# Editing a nanobody against an AbrB/MazE/SpoVT family protein

Our target was an AbrB/MazE/SpoVT family DNA-binding domain-containing protein from Salipaludibacillus agaradhaerens, or possibly one domain of it: MENAHHLTLINTHLTCTFSRHQTVRLPYELRKKLPFLQRESVSVIFGDNQHEIKIVRPGPESYHNEMSVNKNGTIRIPSEIKKFMSIKEGDVLSIFLFHNHEGLVLYRC

Our starting binder was this nanobody: EVQLVESGGGLVQAGGSLRLSCVASGIKGNHRHRAWYRQPPGNERDWVATIEKHNTGLADSVKGRFTVSRDNAKNTLYLQMNSLEPEDTATYYCWDMSSVIWGQGTLVTVSS

Backbone model:
Amino acid sequence: MENAHHLTLINTHLTCTFSRHQTVRLPYELRKKLPFLQRESVSVIFGDNQHEIKIVRPGPESYHNEMSVNKNGTIRIPSEIKKFMSIKEGDVLSIFLFHNHEGLVLYRC
Amino acid sequence: EVQLVESGGGLVQAGGSLRLSCVASGIKGNHRHRAWYRQPPGNERDWVATIEKHNTGLADSVKGRFTVSRDNAKNTLYLQMNSLEPEDTATYYCWDMSSVIWGQGTLVTVSS
């Protein structure tokens, strides 16, 4: 946790990996116990800096960033976010949970 | 193999109060991240409240009316629900970071 905004996040101690298909696969443990991840889609938006991606419950302010969640928990990362973070295949992302359980932050160290 | 057992639900008139309990059994440990969800009839489960160490959070729809608390010695999570409204009618479930299994929940019905 490198700055104040992480003080409102819960460390899940889980990770995911950025694939060659520009996707991440969320761990089954999170998908099974977090209802917002059991929807057919989520919104994938910029984090607060170049080290973060936010995955949130779709809403009026984020519906244009809506991505399908495949059956195995795979979510495509928009190319603009990939470029902004300079993220590449094999990068490991730590998973943090919003205090209100309606979003995740994926953090690349 | 953490098992979560909710209780305290029932039928109550609008404006009334109920206190829900959730006992966690099985694996002992620090249950630092605990929460309540509710599932209204025919709808998805929605987040209601979180308790983490010394911090609590409540959904906007229940702020000022509900309070979340816990008794770690009894592995029990509580939800105090005051000024109940018909919209609060739902099956209430507790949630624990260390469990991937939902309990059966406890039904709260608020009549007008």

Residues are numbered sequentially along each chain, without an antibody numbering scheme. Every structure and outcome here was predicted by computer, and none was tested experimentally.

Let's begin with the site. On the target's helical side, K33, neighboring L34 and P35 met the binder's CDR3 and framework. A target loop carrying H99, N100 and H101 lay against the binder's Y37, W47, T50 and W95. The target's I10, on a strand, met CDR1, and its R39 formed a salt bridge with the binder's E44.

## 1. E to Y at position 52

We started in CDR2, where the binder's E52 only grazed the target's I10 and H99. With tyrosine there, the interface was predicted to become stronger, and this variant became the best design so far. Y52 packed against I10, probably because an aromatic ring suits a hydrocarbon side chain better than a carboxylate does.

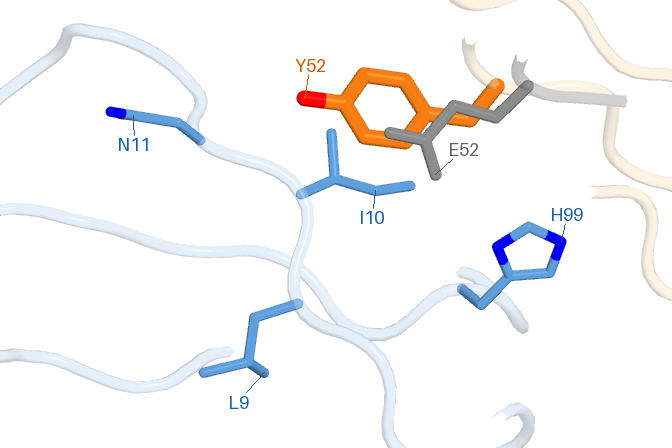
E to Y at position 52 near target L9, I10, N11 and H99, with the old side chain gray, the new one orange and target residues blue. Throughout, dashed lines are the polar contacts of just the one model drawn; the discussion ignores those that don't recur across predictions.

## 2. V to D at position 100

The binder's V100, in CDR3, brushed the target's K32. Aspartate severely compromised predicted affinity, and we kept valine. The variant had no reliable docking position. You might expect an acid to welcome a nearby lysine, but the cost of pulling water off its charge may have been too high.

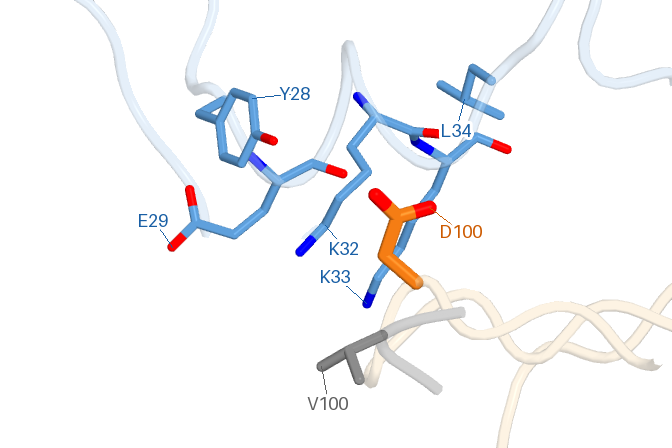
V to D at position 100, overlaid on the earlier pose, near target Y28, E29, K32 and K33.

## 3. A to M at position 35

The binder's A35, in CDR1, made marginal contact with the target's H101. Methionine was predicted to be highly detrimental to binding, so alanine stayed. No convincing complex emerged. The binder's Y37, W47 and W95 already surrounded H101, perhaps leaving no room for a long side chain.

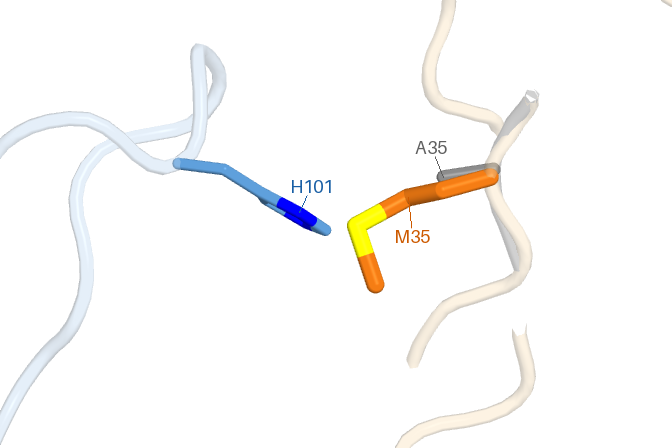
A to M at position 35, overlaid on the earlier pose, beside target H101.

## 4. T to Q at position 50

In CDR2, the binder's T50 packed against the target's H99 and hydrogen-bonded to its backbone. The glutamine variant seemed, in the model, to bind far less strongly than the best design so far, and was dropped. Its placement was uncertain. Glutamine can hydrogen-bond too, but probably reached too far to replace threonine here.

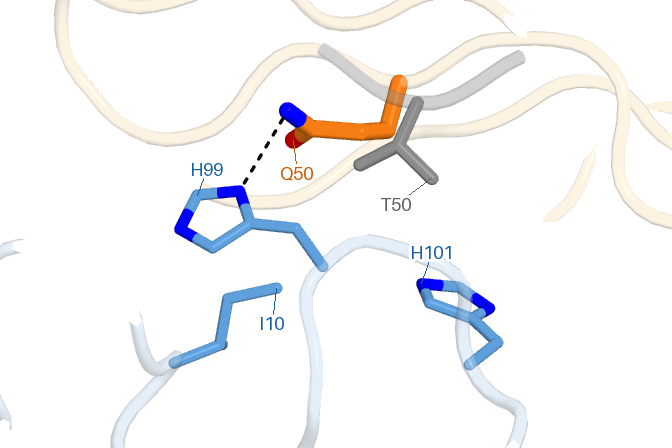
T to Q at position 50, with target I10, H99 and H101.

## 5. S to T at position 98

Back in CDR3, the binder's S98 lightly touched the target's K33. Under this edit, the predicted interface became neither stronger nor weaker, and we retained serine. T98 touched K33 just as lightly, while the binder's W47 gained packing against the target's H99. The extra methyl apparently had little to do.

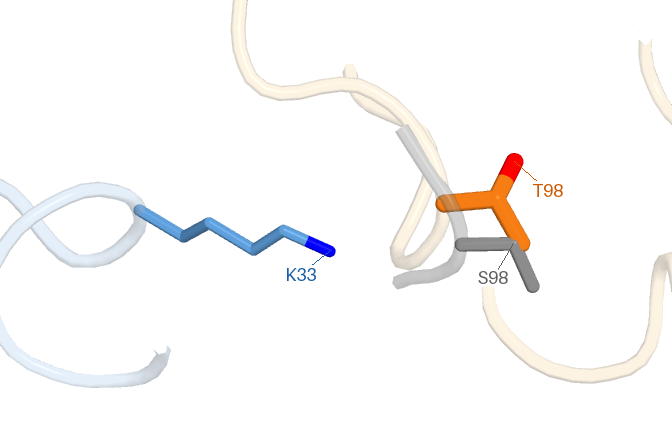
S to T at position 98, beside target K33.

## 6. S to N at position 99

Next door, the binder's S99 used its backbone to hydrogen-bond to the target's K33. Asparagine left predicted affinity about unchanged and was not carried forward. N99 only skimmed K33, which suggests that the hydrogen bond was dispensable.

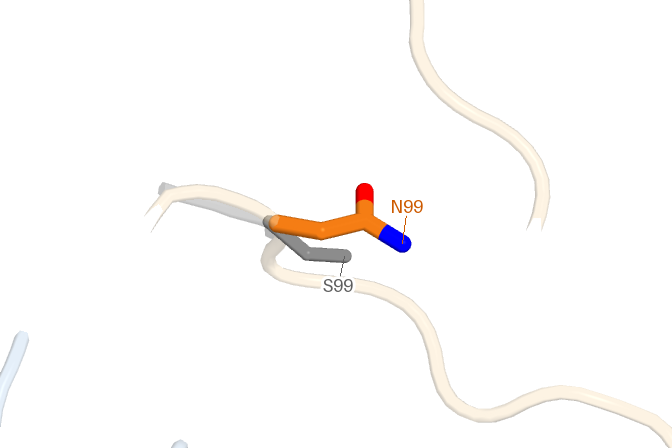
S to N at position 99, with no target residue close enough to draw.

## 7. Y to M at position 52

We returned to the binder's Y52, which rested on the target's I10. Applied here, methionine was predicted to harm binding greatly, and tyrosine remained. The model could not place the variant with confidence. Hydrophobicity alone was apparently insufficient, since even the original glutamate had supported a complex.

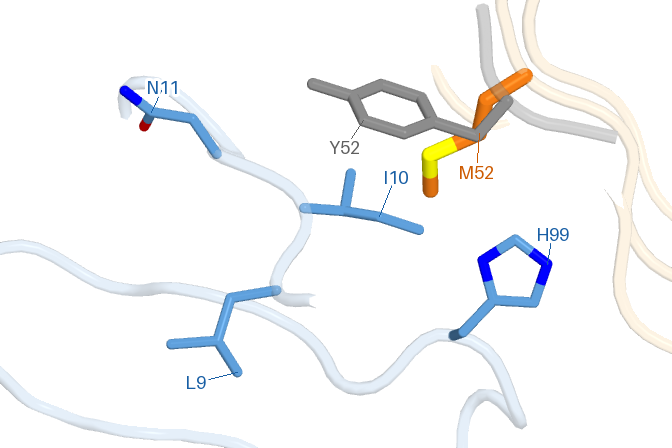
Y to M at position 52, overlaid on the earlier pose, near target L9, I10, N11 and H99.

## 8. H to S at position 33

By now the binder's H33, in CDR1, packed against the target's I10 and H101 and hydrogen-bonded to H101. The serine variant was predicted to bind more strongly than the best design so far, and took its place, carrying both Y52 and S33.

S33 kept only the I10 contact, but look at its neighbors. The binder's W47 gained packing and a hydrogen bond to the backbone at the target's H99, and Y52 gained a hydrogen bond to the backbone of the target's N11. A smaller side chain may have let the surfaces settle together.

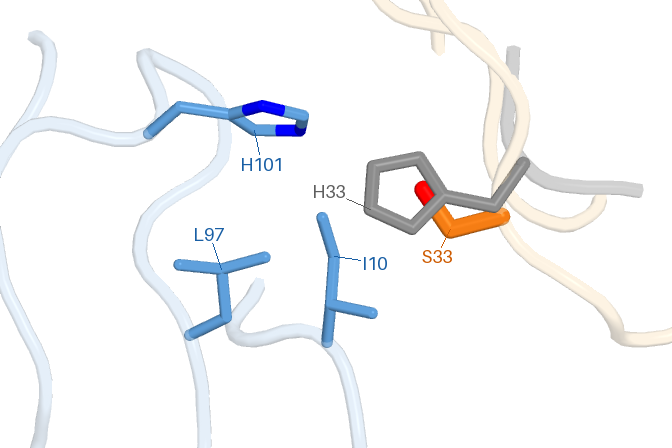
H to S at position 33, with target I10, L97 and H101.

## 9. V to D at position 100

In this new background, the binder's V100 packed against the target's E29. With aspartate, the interface was predicted to become much weaker, so valine stayed. Once again there was no dependable pose. Besides removing a nonpolar contact, the edit would have put like charges close together.

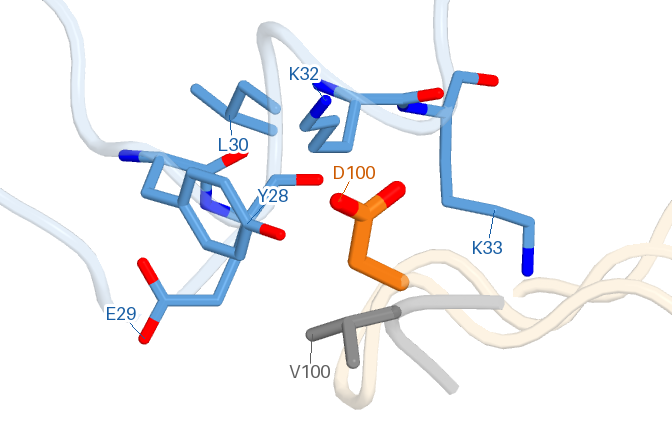
V to D at position 100, overlaid on the earlier pose, near target Y28, E29, L30, K32 and K33.

## 10. S to I at position 33

The binder's S33 lay against the target's I10. Isoleucine sharply reduced predicted affinity, and we kept serine. No trustworthy complex formed. Since the larger histidine had been accommodated, size alone could not explain this; isoleucine's branching or lack of a polar group may have mattered.

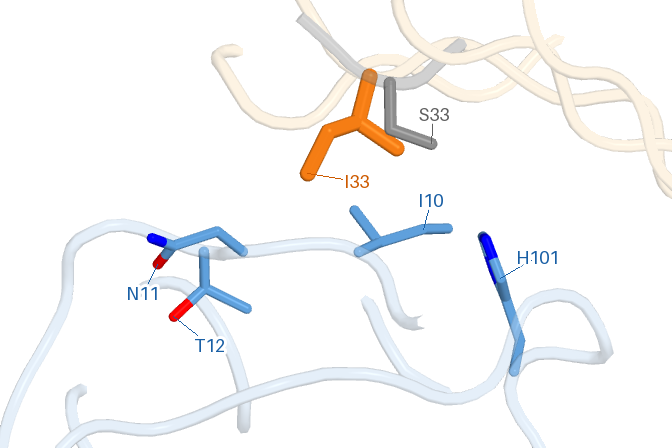
S to I at position 33, with target I10, N11, T12 and H101.

## 11. Y to I at position 52

The binder's Y52 now packed against the target's I10 and H99 and hydrogen-bonded to the N11 backbone. Isoleucine was predicted to be very damaging to binding and was discarded. The docking was unresolved. Like methionine, it lacked tyrosine's ring and polar tip, and probably could not reproduce those contacts.

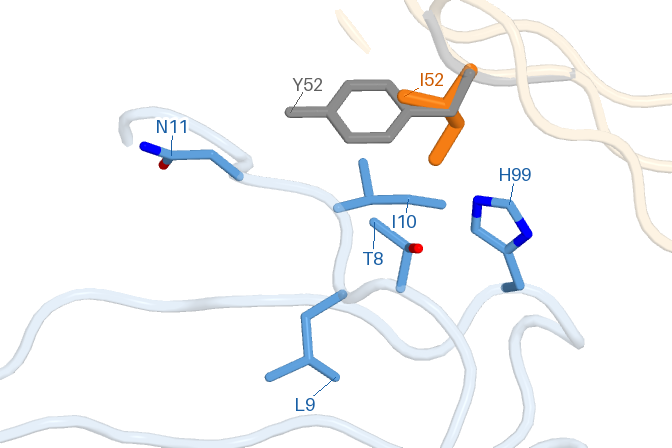
Y to I at position 52, overlaid on the earlier pose, near target T8, I10, N11 and H99.

## 12. V to R at position 100

The binder's V100 still sat against the target's E29. The arginine variant appeared to bind far more weakly than the best design so far in the prediction, so valine remained. It found no reliable pose, despite the acid nearby. With both charges faring badly, this spot seemed to prefer a compact nonpolar residue.

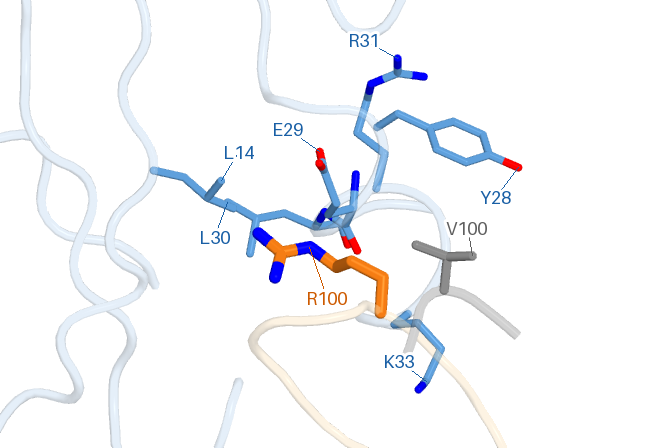
V to R at position 100, overlaid on the earlier pose, near target Y28, E29, R31 and K33.

## 13. S to G at position 99

The binder's S99 still made its backbone hydrogen bond to the target's K33. With glycine, the modelled interface became weaker, and we kept serine. G99 barely reached K33, and the binder's M97 lost its packing against the target's T12. Asparagine had lost the same hydrogen bond harmlessly, so a floppier CDR3 was the likelier explanation.

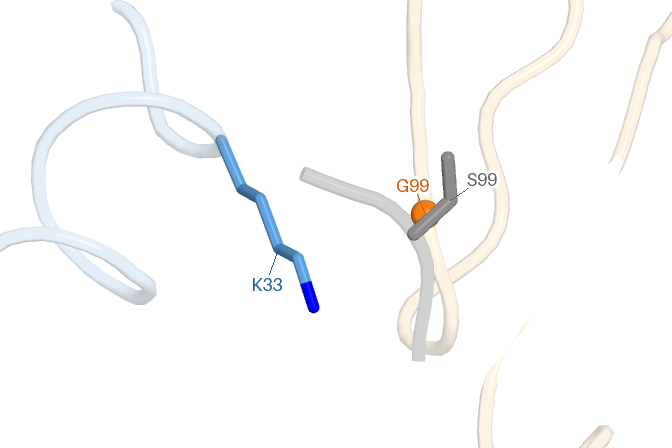
S to G at position 99, beside target K33.

## 14. Y to F at position 52

This edit removed just the hydroxyl from the binder's Y52, which contacted the target's I10, H99 and N11 backbone. It cost a great deal of predicted affinity, and tyrosine stayed. Even with the ring intact, the pose was uncertain. The hydroxyl probably supplied the bond to N11, and notably, glutamate and tyrosine, the residues tolerated here, both end in oxygen.

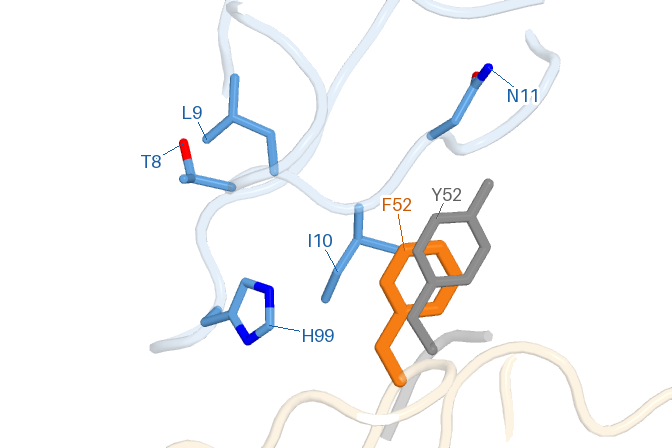
Y to F at position 52, with target T8, L9, I10, N11 and H99.

## 15. T to D at position 56

The binder's T56, in CDR2, had only glancing contact with the target's H99. Aspartate was predicted to be neutral for binding and was not adopted. D56 remained just as peripheral, so its charge could presumably stay in water.

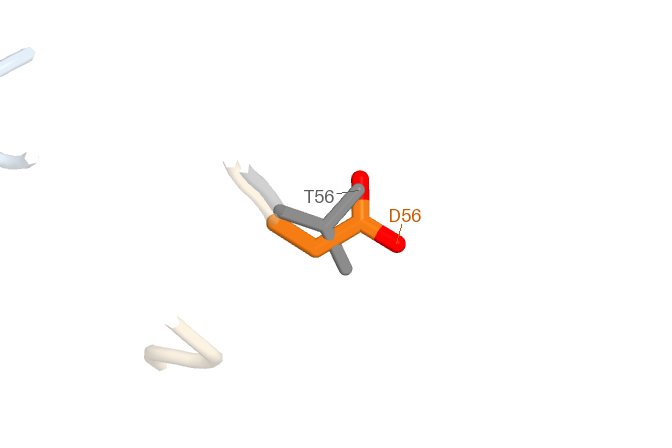
T to D at position 56, with no target residue near enough to show.

## 16. S to W at position 99

We came back to the binder's S99 and its backbone bond to the target's K33. The tryptophan variant was expected to bind much less strongly than the best design so far, and was set aside. It had no credible placement. Where serine and asparagine fitted, a bulky indole may have crowded the target or distorted CDR3.

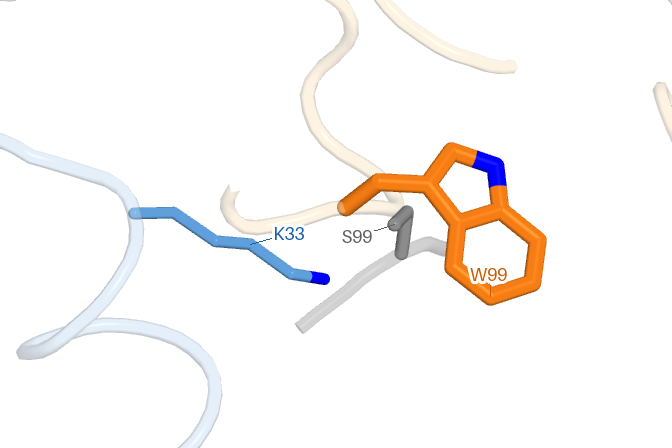
S to W at position 99, beside target K33.

## 17. M to I at position 97

The binder's M97, in CDR3, packed against the target's T12. Under isoleucine, the interface was predicted to weaken, so methionine stayed. I97 also packed against T12, so the contacts did not explain the loss. Perhaps a flexible, unbranched chain fitted better.

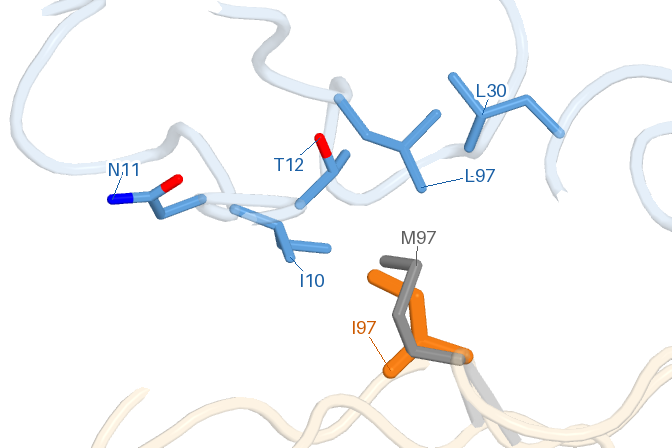
M to I at position 97, with target I10, N11, T12, L30 and L97.

## 18. W to F at position 95

The binder's W95, in CDR3, packed against the target's K33, L34 and H101 and hydrogen-bonded to the K33 backbone. Phenylalanine badly compromised predicted affinity, and we retained tryptophan. No well-defined complex remained. The smaller ring lacked the indole's hydrogen-bond donor and probably could not span these residues, though the edit did not separate those effects.

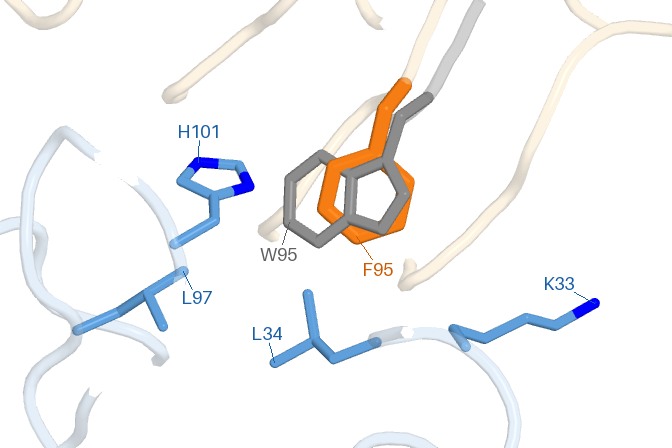
W to F at position 95, with target K33, L34, L97 and H101.

## 19. G to F at position 57

The binder's G57, in CDR2, had no consistent contact with the target. Phenylalanine was predicted to be highly beneficial for binding, and this variant became the best design so far.

F57 packed against the target's T8 and H99, while the binder's T50 and Y52 gave up their packing on H99. Farther away, the binder's R32 gained packing on the target's H13, and V100 on the target's Y28. The ring probably covered unused surface and may have reseated the whole nanobody slightly.

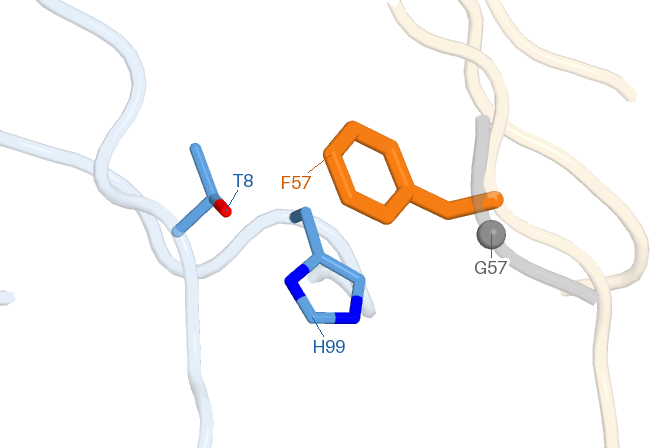
G to F at position 57, with target T8 and H99.

## What this target wants from a binder

The overall best design carried E to Y at position 52, H to S at position 33 and G to F at position 57. It was predicted to bind far better than the start, with a confidently modelled interface.

Its sequence was: EVQLVESGGGLVQAGGSLRLSCVASGIKGNHRSRAWYRQPPGNERDWVATIYKHNTFLADSVKGRFTVSRDNAKNTLYLQMNSLEPEDTATYYCWDMSSVIWGQGTLVTVSS

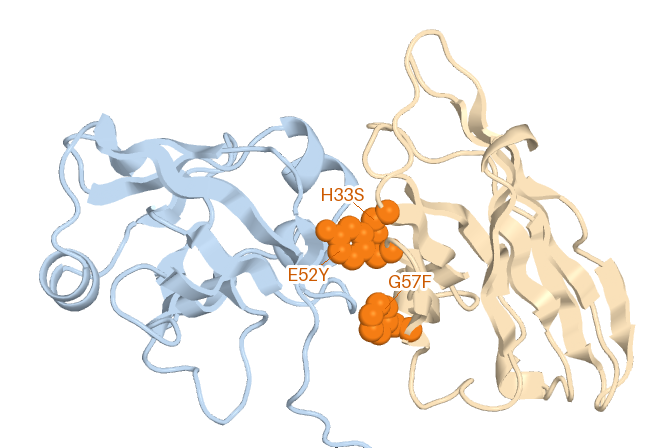
The final complex, with the target pale blue, the binder pale orange and side chains that differ from the start as orange spheres.

So what did the predictions favor? Along the target's strand, they favored tyrosine at binder position 52, packing on I10 and bonding to the N11 backbone, with a small serine at 33. Around the target's H99 and H101, they favored phenylalanine at 57, threonine at 50 and little bulk at 35. In CDR3, they favored tryptophan at 95 against the target's K33, L34, L97 and H101, methionine at 97 against T12, and valine at 100 against Y28 and K32.

The binder's framework residues Y37, E44, W47 and W102 also carried the interface, but were never varied. Positions 56 and 98 each accepted a substitution without predicted gain.

The predictions argued against charge at binder position 100, longer side chains at 35 and 50, isoleucine at 33 or 97, glycine or great bulk at 99, a smaller ring at 95, and purely nonpolar residues at 52. Above all, they favored aromatic packing where there was room, supported by hydrogen bonds to the target's backbone.